# Substitutions in a minibinder designed against Pal

The target was the bacterial peptidoglycan-associated lipoprotein Pal.

Target sequence: MVYFAYDKSIITTAFGEALQKNYEWIAENPDVQIQLEGHCDERGTNEYNLALGERRAKAVFDYLISLGASPSQFSLVSFGEERPADQGSNEVAWRKNRRVEFTRL

Starting minibinder: MSEEERRRRINEKADRILVLLDELLFTLPAGSPERERLSQEIVLFMQKVDMANNSGGRLPTIYFQ

Predicted structure:
């Protein structure tokens, strides 16, 4: 029990600090439309990774809404494994690919 | 030093650190709490590097385990 609570707090803290910065900028720029892009590394099926990218984009979106962001500023999309940041087949590349990007429309 | 060169040098060093961190991670027993904790710290490191590279205005990317 204690182990899971500590690990969730660490992940939440790192996640929250980056997203707080993004939220502050987005709140200062209410006319900007933001696309939340979910991405995965190449392992697994395309179908599985499309769904995983959707979940990642949704998790980021839900967090921003909890901070006070307007849902109307966002579009959510998943690219699954199809848009790698790094095309390598190694751990460093895969870490870079497991991500949500913020694209201004 | 230009901003582009600074970012390139930061990314190059970060990649070298990630290689070493992954080597350390895979030395730890699979399924161990130590390996899981280190995996989470690696994501935090990536997040901090991305934020440092985006001090000039790009919205940070959110990385996942």
């Amino acid at each position: 029990m204690v182990y899971f609570a500590y690990d969730k707090s660490i992940i939440t803290t790192a996640f929250g600090e980056a997203l707080q910065k993004n939220y502050e900028w987005i709140a200062e720029n209410p006319d900007v439309q933001i696309q939340l892009e979910g991405h995965c590394d190449e392992r697994g099926t395309n179908e599985y990774n499309l769904a995983l990218g959707e979940r990642r984009a949704k998790a980021v979106f839900d967090y921003l809404i909890s901070l006070g962001a307007s849902p109307s500023q966002f579009s959510l999309v998943s690219f699954g494994e199809e848009r790698p940041a790094d095309q390598g087949s190694n751990e460093v590349a895969w870490r870079k690919n497991r991500r949500v990007e913020f694209t201004r429309l | 030093m230009s901003e582009e060169e600074r970012r390139r040098r930061i990314n190059e060093k970060a990649d070298r650190i990630l290689v070493l961190l992954d080597e350390l991670l895979f030395t730890l027993p699979a399924g161990s709490p130590e390996r899981e904790r280190l995996s989470q710290e690696i994501v935090l490191f990536m997040q901090k590097v991305d934020m440092a590279n985006n001090s000039g205005g790009r919205l940070p990317t959110i990385y996942f385990q």

All structures and binding effects described here were computed, not measured.

## 1. L44D+P60I

This double mutant was computed to be favorable and became the working design. In the binder's second helix, Leu44 had simply rested against target Ala14. Asp44 kept that contact and added hydrogen bonds to the Ala14 backbone and target Thr12. In the binder's C-terminal loop, Ile60 gave up proline's packing on target Asn22 for Ala18 and Lys21, while retaining its backbone hydrogen bond to Asn22. Binder Lys48 and Met51 also reached target Ala14, and binder Leu59 reached target Ile26. Both the polar anchoring and the broader packing may have helped, but their contributions were not separated.

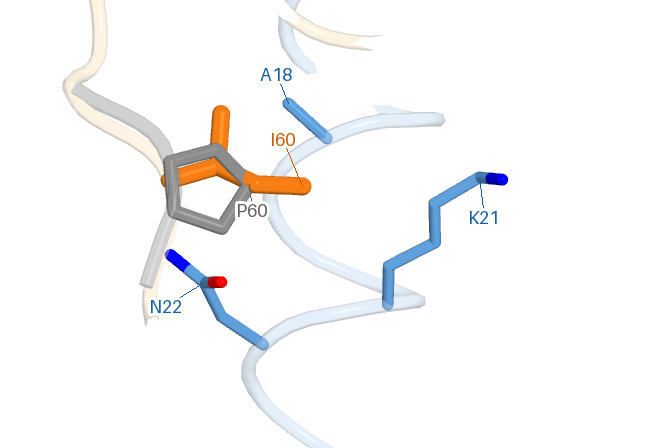
P60I beside target Ala18, Lys21 and Asn22, with the old side chain in gray, the new one in orange and target residues in blue. Throughout, dashed lines are the polar contacts of just the one model drawn; only those that persist from model to model count as bonds in the text.

## 2. D22S

Serine at this position in the first helix was computed to be strongly unfavorable. It still touched target Glu91 but lost the salt bridge that Asp22 had made with target Arg95. The hydrogen bond from binder Asp44 to target Thr12 also disappeared. The salt bridge was apparently worth more than any relief from having a negative charge near Glu91.

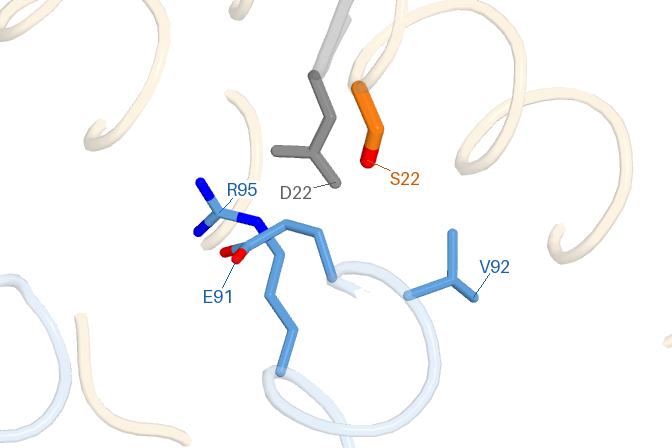
D22S with target Glu91, Val92 and Arg95.

## 3. L25A

The prediction for L25A was unfavorable. Leu25, in the first helix, had only grazed target Arg95, and alanine made no lasting contact with Pal. The Asp44 bond to target Thr12 was again absent. So little direct contact was lost that the leucine may have mattered mainly in supporting the binder's own helices.

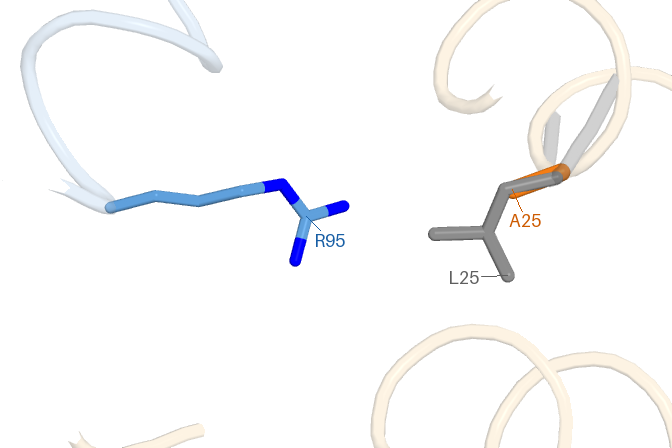
L25A near target Arg95.

## 4. I60K

Exchanging the loop isoleucine for lysine was computed to be unfavorable. Lys60 preserved the packing on target Ala18 and Lys21 and the backbone hydrogen bond to Asn22, and it packed against Asn22 as well. Lost contacts therefore could not account for the result. A flexible, positive side chain may have suited the neighborhood of target Lys21 less well than a compact hydrophobic one.

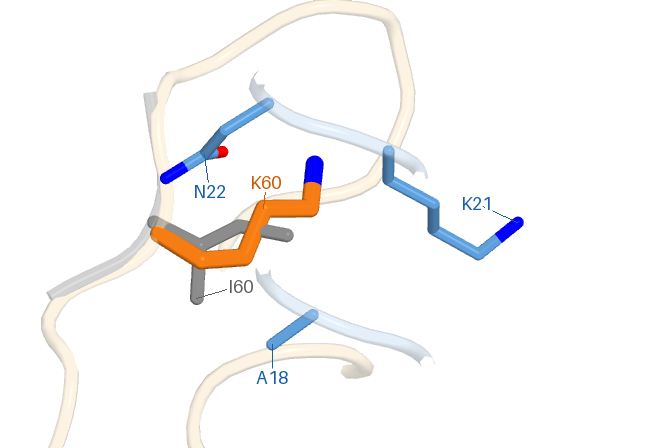
I60K alongside target Ala18, Lys21 and Asn22.

## 5. S39Q

This mutant was computed to be markedly unfavorable. Ser39, in the second helix, had lain at the fringe of target Arg95, whereas the longer, neutral glutamine found no stable partner on Pal. That small difference in contacts did not explain the size of the penalty.

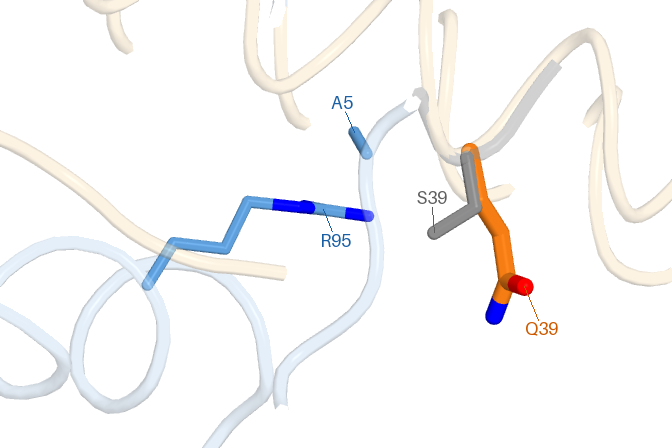
S39Q with target Ala5 and Arg95.

## 6. F64Y

Adding a hydroxyl to this loop aromatic was computed to be unfavorable. Phe64 had nestled among target Ser9, Phe15, Arg56, Val60, Arg98, Arg99 and Val100. Tyr64 kept the main-chain hydrogen bonds to Arg98 and gained a bond to the Arg56 backbone, but no longer packed on Ser9, Val60 or Val100. Accommodating the hydroxyl probably drew the ring away from the valines, a cost the new bond did not repay.

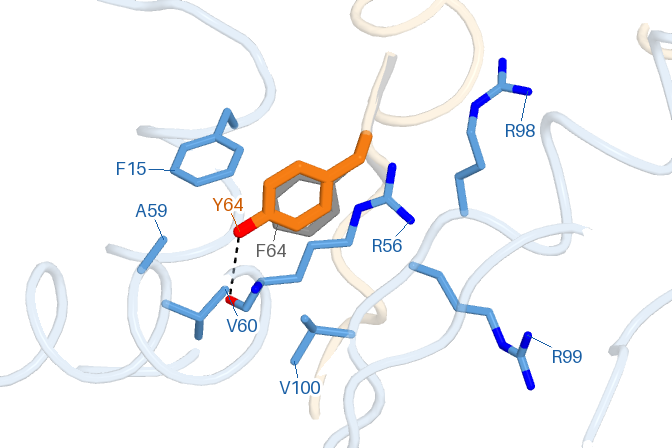
F64Y among target Phe15, Arg56, Ala59, Val60, Arg98, Arg99 and Val100.

## 7. I42D

An unfavorable effect was computed for I42D. Ile42, in the second helix, had packed against target Arg95, but aspartate scarcely reached it and formed no salt bridge. Binder Val43 moved into contact with Arg95, while binder Leu18 left target Val92 and binder Asp44 lost its hydrogen bonds to target Thr12 and Ala14. Arginine has a nonpolar stalk as well as a charged tip, and position 42 seemed better placed to cover the stalk.

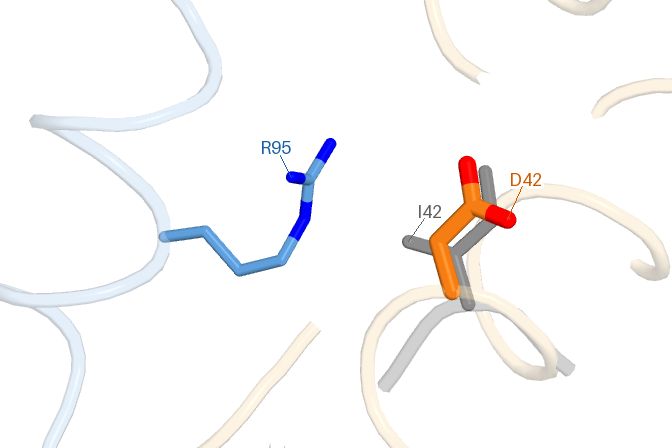
I42D next to target Arg95.

## 8. M46I

Isoleucine in place of Met46 was computed to be highly unfavorable. The methionine had extended from the second helix to target Arg95 and Lys96, whereas isoleucine reached only Arg95. The Asp44 bond to target Thr12 was lost too. Since both side chains are hydrophobic, the likely difference was shape: the shorter, β-branched residue lacked methionine's reach and flexibility.

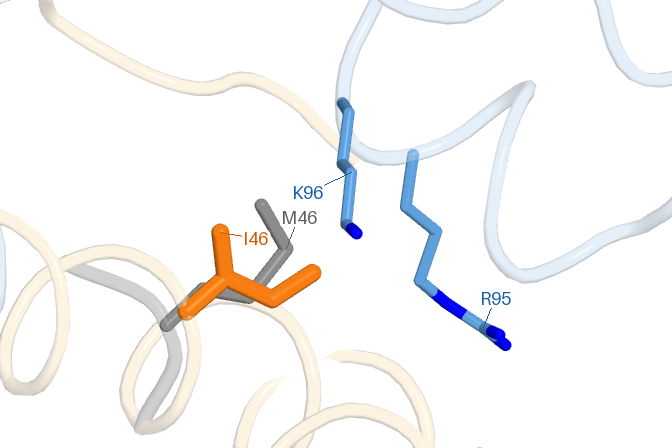
M46I against target Arg95 and Lys96.

## 9. R58S+Q65G

Together, these loop substitutions were computed to be unfavorable. Position 58 only brushed target Asn22, whether as arginine or serine. At the C-terminus, Gly65 kept a backbone hydrogen bond to target Arg98 and exchanged the one to Arg56 for one to Arg95. Binder Asp15, Asp44 and Ile62 gained contacts with target Val92, the Thr13 backbone and Phe102, respectively, but binder Phe64 lost one of its backbone bonds to Arg98. Glycine may have loosened the end of the chain, although an effect of R58S could not be excluded.

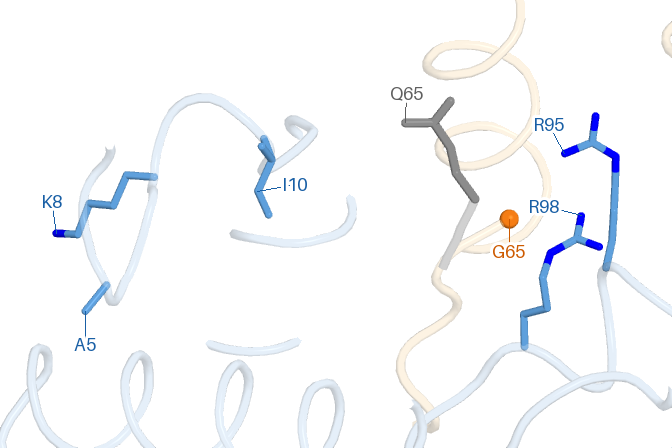
Q65G with target Ala5, Lys8, Ile10, Arg95 and Arg98.

## 10. S39K+I62F

The computed effect of this pair was severely unfavorable. The mutant could not be placed reliably on Pal, so its contacts were unknown. In the working design, the loop residue Ile62 had fitted against target Phe15, Ala18, Leu19 and Val60 while pairing its backbone with Val100. Phenylalanine may have been too bulky for that site, and Lys39 may have been repelled by target Arg95. Either or both could have been responsible.

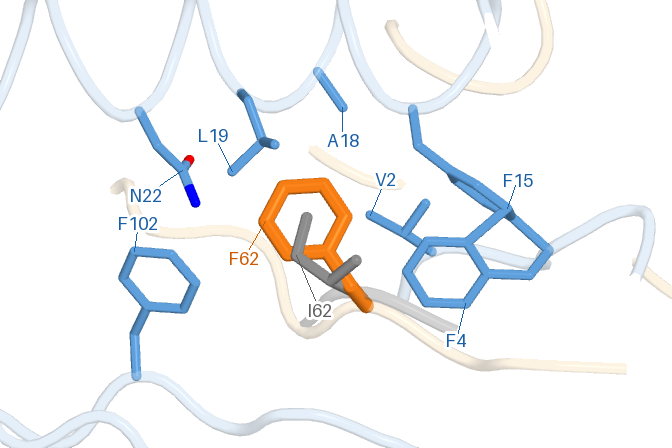
I62F with target Val2, Phe4, Phe15, Ala18, Leu19, Asn22 and Phe102.

## 11. L59R+Q65E

Introducing these charges into the loop was computed to be very unfavorable. Leu59 had covered target Asn22, Trp25, Ile26 and Phe102, but arginine retained only a glancing contact with Phe102. Glu65 touched target Ala5 and kept the backbone bond to Arg98 while losing that to Arg56. The Asp44 bond to target Thr12 was also missing. Uncovering the largely hydrophobic patch was a plausible cause, though neither substitution was examined alone.

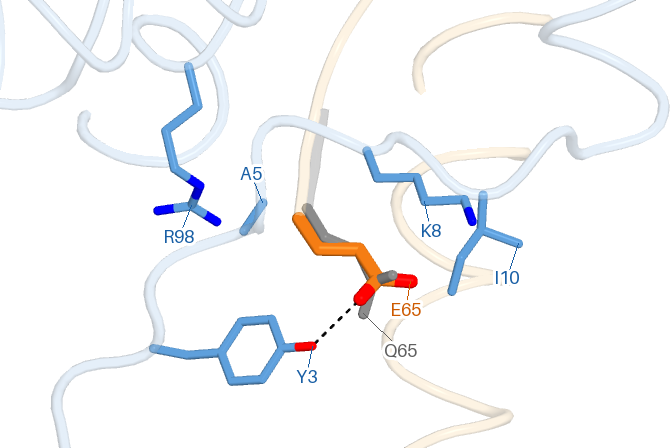
Q65E near target Tyr3, Ala5, Lys8, Ile10 and Arg98.

## 12. F64A+Q65Y

This mutant was computed to be strongly unfavorable. Ala64 remained against target Arg56 and Arg98 and still paired with the Arg98 backbone, but lost its other hydrogen bond to that residue and the packing on Ser9, Phe15, Val60, Arg99 and Val100. Tyr65 added no packing and kept only the backbone bond to Arg98. The substitutions were not separated, but the result agreed with F64Y in suggesting that this pocket needed close nonpolar filling.

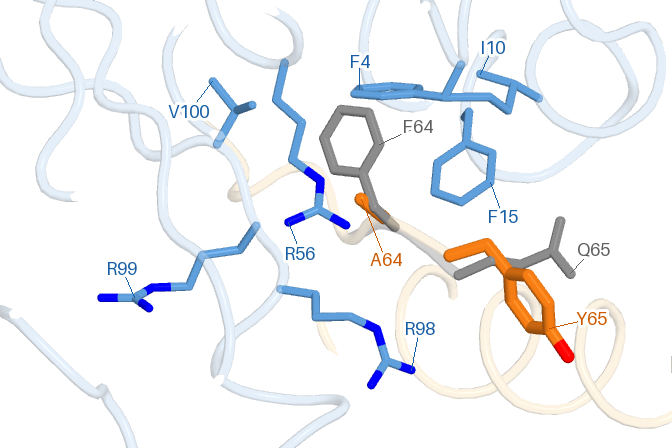
F64A+Q65Y with target Phe4, Ile10, Phe15, Arg56, Arg98, Arg99 and Val100.

## 13. L59V

Shortening Leu59 to valine was computed to be unfavorable. Val59 still met target Asn22, Trp25 and Phe102 but fell short of Ile26, and the Asp44 bond to target Thr12 lapsed. Taken with the arginine mutant, this suggested that the patch called for both hydrophobicity and sufficient length.

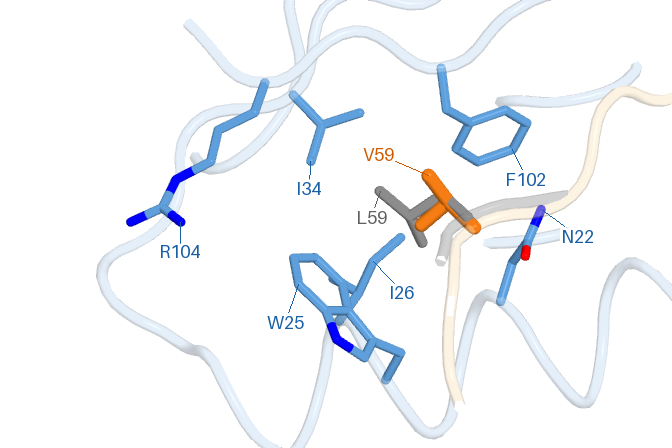
L59V facing target Asn22, Trp25, Ile26, Ile34, Phe102 and Arg104.

## 14. S39D

Aspartate at position 39 was computed to be favorable, and this mutant became the working design. The marginal contact of serine with target Arg95 became a salt bridge. A short acidic side chain appeared to complement the arginine in a way that neutral glutamine or positive lysine could not. The gain came despite loss of the Asp44 bond to target Thr12, so that loss alone was unlikely to explain the earlier penalties.

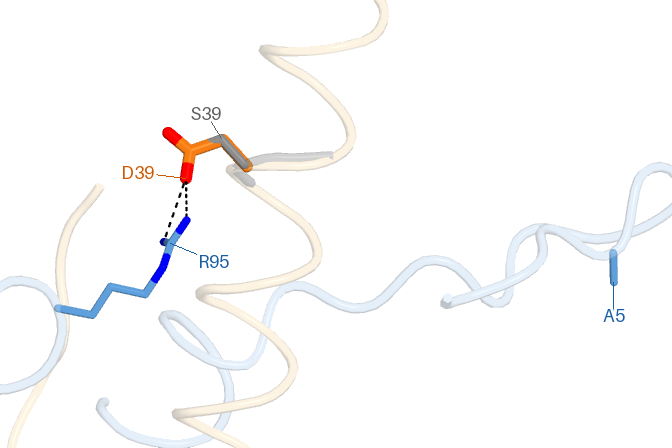
S39D with target Ala5 and Arg95.

## 15. Q47N

Relative to the new working design, Q47N was computed to be unfavorable. Gln47, in the second helix, had lain across target Ala14 and Ala18, whereas asparagine touched only Ala14. Because the amide was conserved, the extra methylene of glutamine probably mattered for spanning this flat face of the target helix.

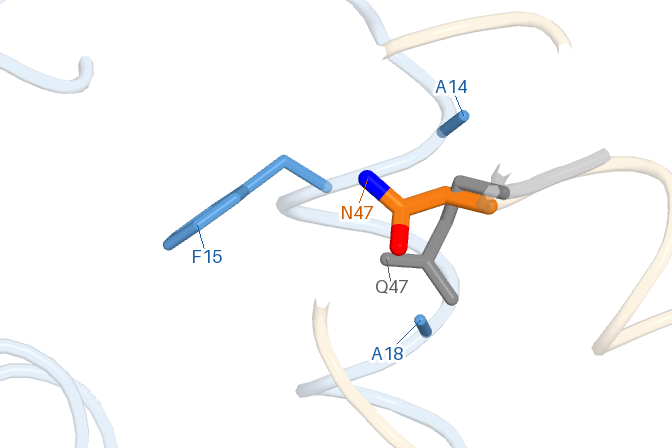
Q47N beside target Ala14, Phe15 and Ala18.

## 16. Q47N+M51I

This combination was computed to be highly unfavorable. Asn47 again missed target Ala18. One helical turn away, Ile51 kept methionine's contacts with target Ala14, Glu17 and Ala18 and added Lys21. The penalty exceeded that of Q47N alone, suggesting that M51I was harmful in this background. The contacts did not reveal why, though β-branching may have fitted the helix poorly.

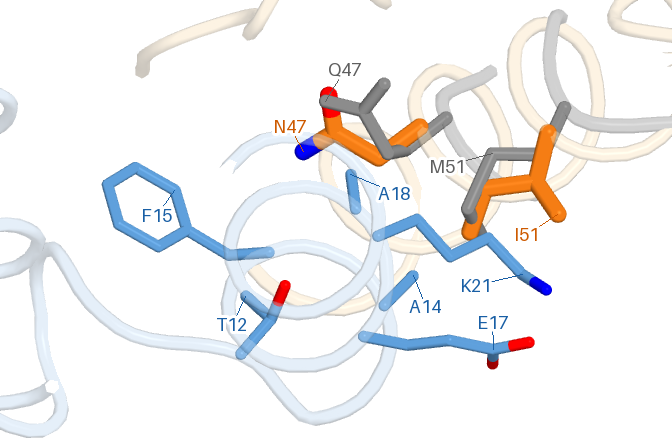
Q47N+M51I with target Thr12, Ala14, Phe15, Glu17, Ala18 and Lys21.

## Final design and predicted preferences of Pal

The best design overall was mutant 14, carrying S39D+L44D+P60I. It was computed to be far more favorable than the starting minibinder, and its interface was modelled with confidence.

Final sequence: MSEEERRRRINEKADRILVLLDELLFTLPAGSPERERLDQEIVDFMQKVDMANNSGGRLITIYFQ

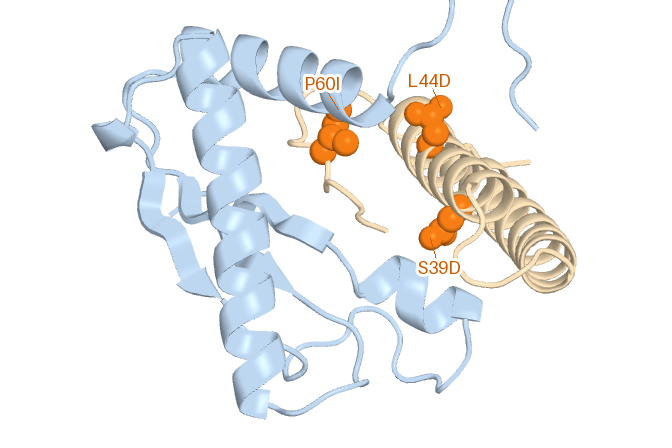
The final complex, with Pal in pale blue, the binder in pale orange and the side chains that differ from the start as orange spheres.

The predictions favored a binder loop with closely fitted hydrophobic side chains: leucine at 59 over target Trp25, Ile26 and Phe102, isoleucine at 60 beside Ala18 and Lys21, and phenylalanine at 64 against Phe15, Val60 and Val100. Binder Ile62 occupied the adjoining nonpolar site, and backbone pairing with target Val100 and Arg98 held the loop in place.

Around target Arg95, the predictions favored aspartates at binder positions 22 and 39 for salt bridges, with Ile42 and Met46 supplying nonpolar packing. Along the target helix bearing Ala14 and Ala18, the preferred designs had Asp44 bonded to the backbone and the long, unbranched Gln47 and Met51 lying across the surface.

Changes to avoid, by these predictions, included removing the charge at 22, placing a charge at 42 or a positive one at 60, using glutamine at 39, adding a hydroxyl at 64, and shortening the side chains at 25, 46, 47 or 59. Evidence against a larger residue at 62, isoleucine at 51 or replacements at 58 and 65 came only from double mutants and was less certain.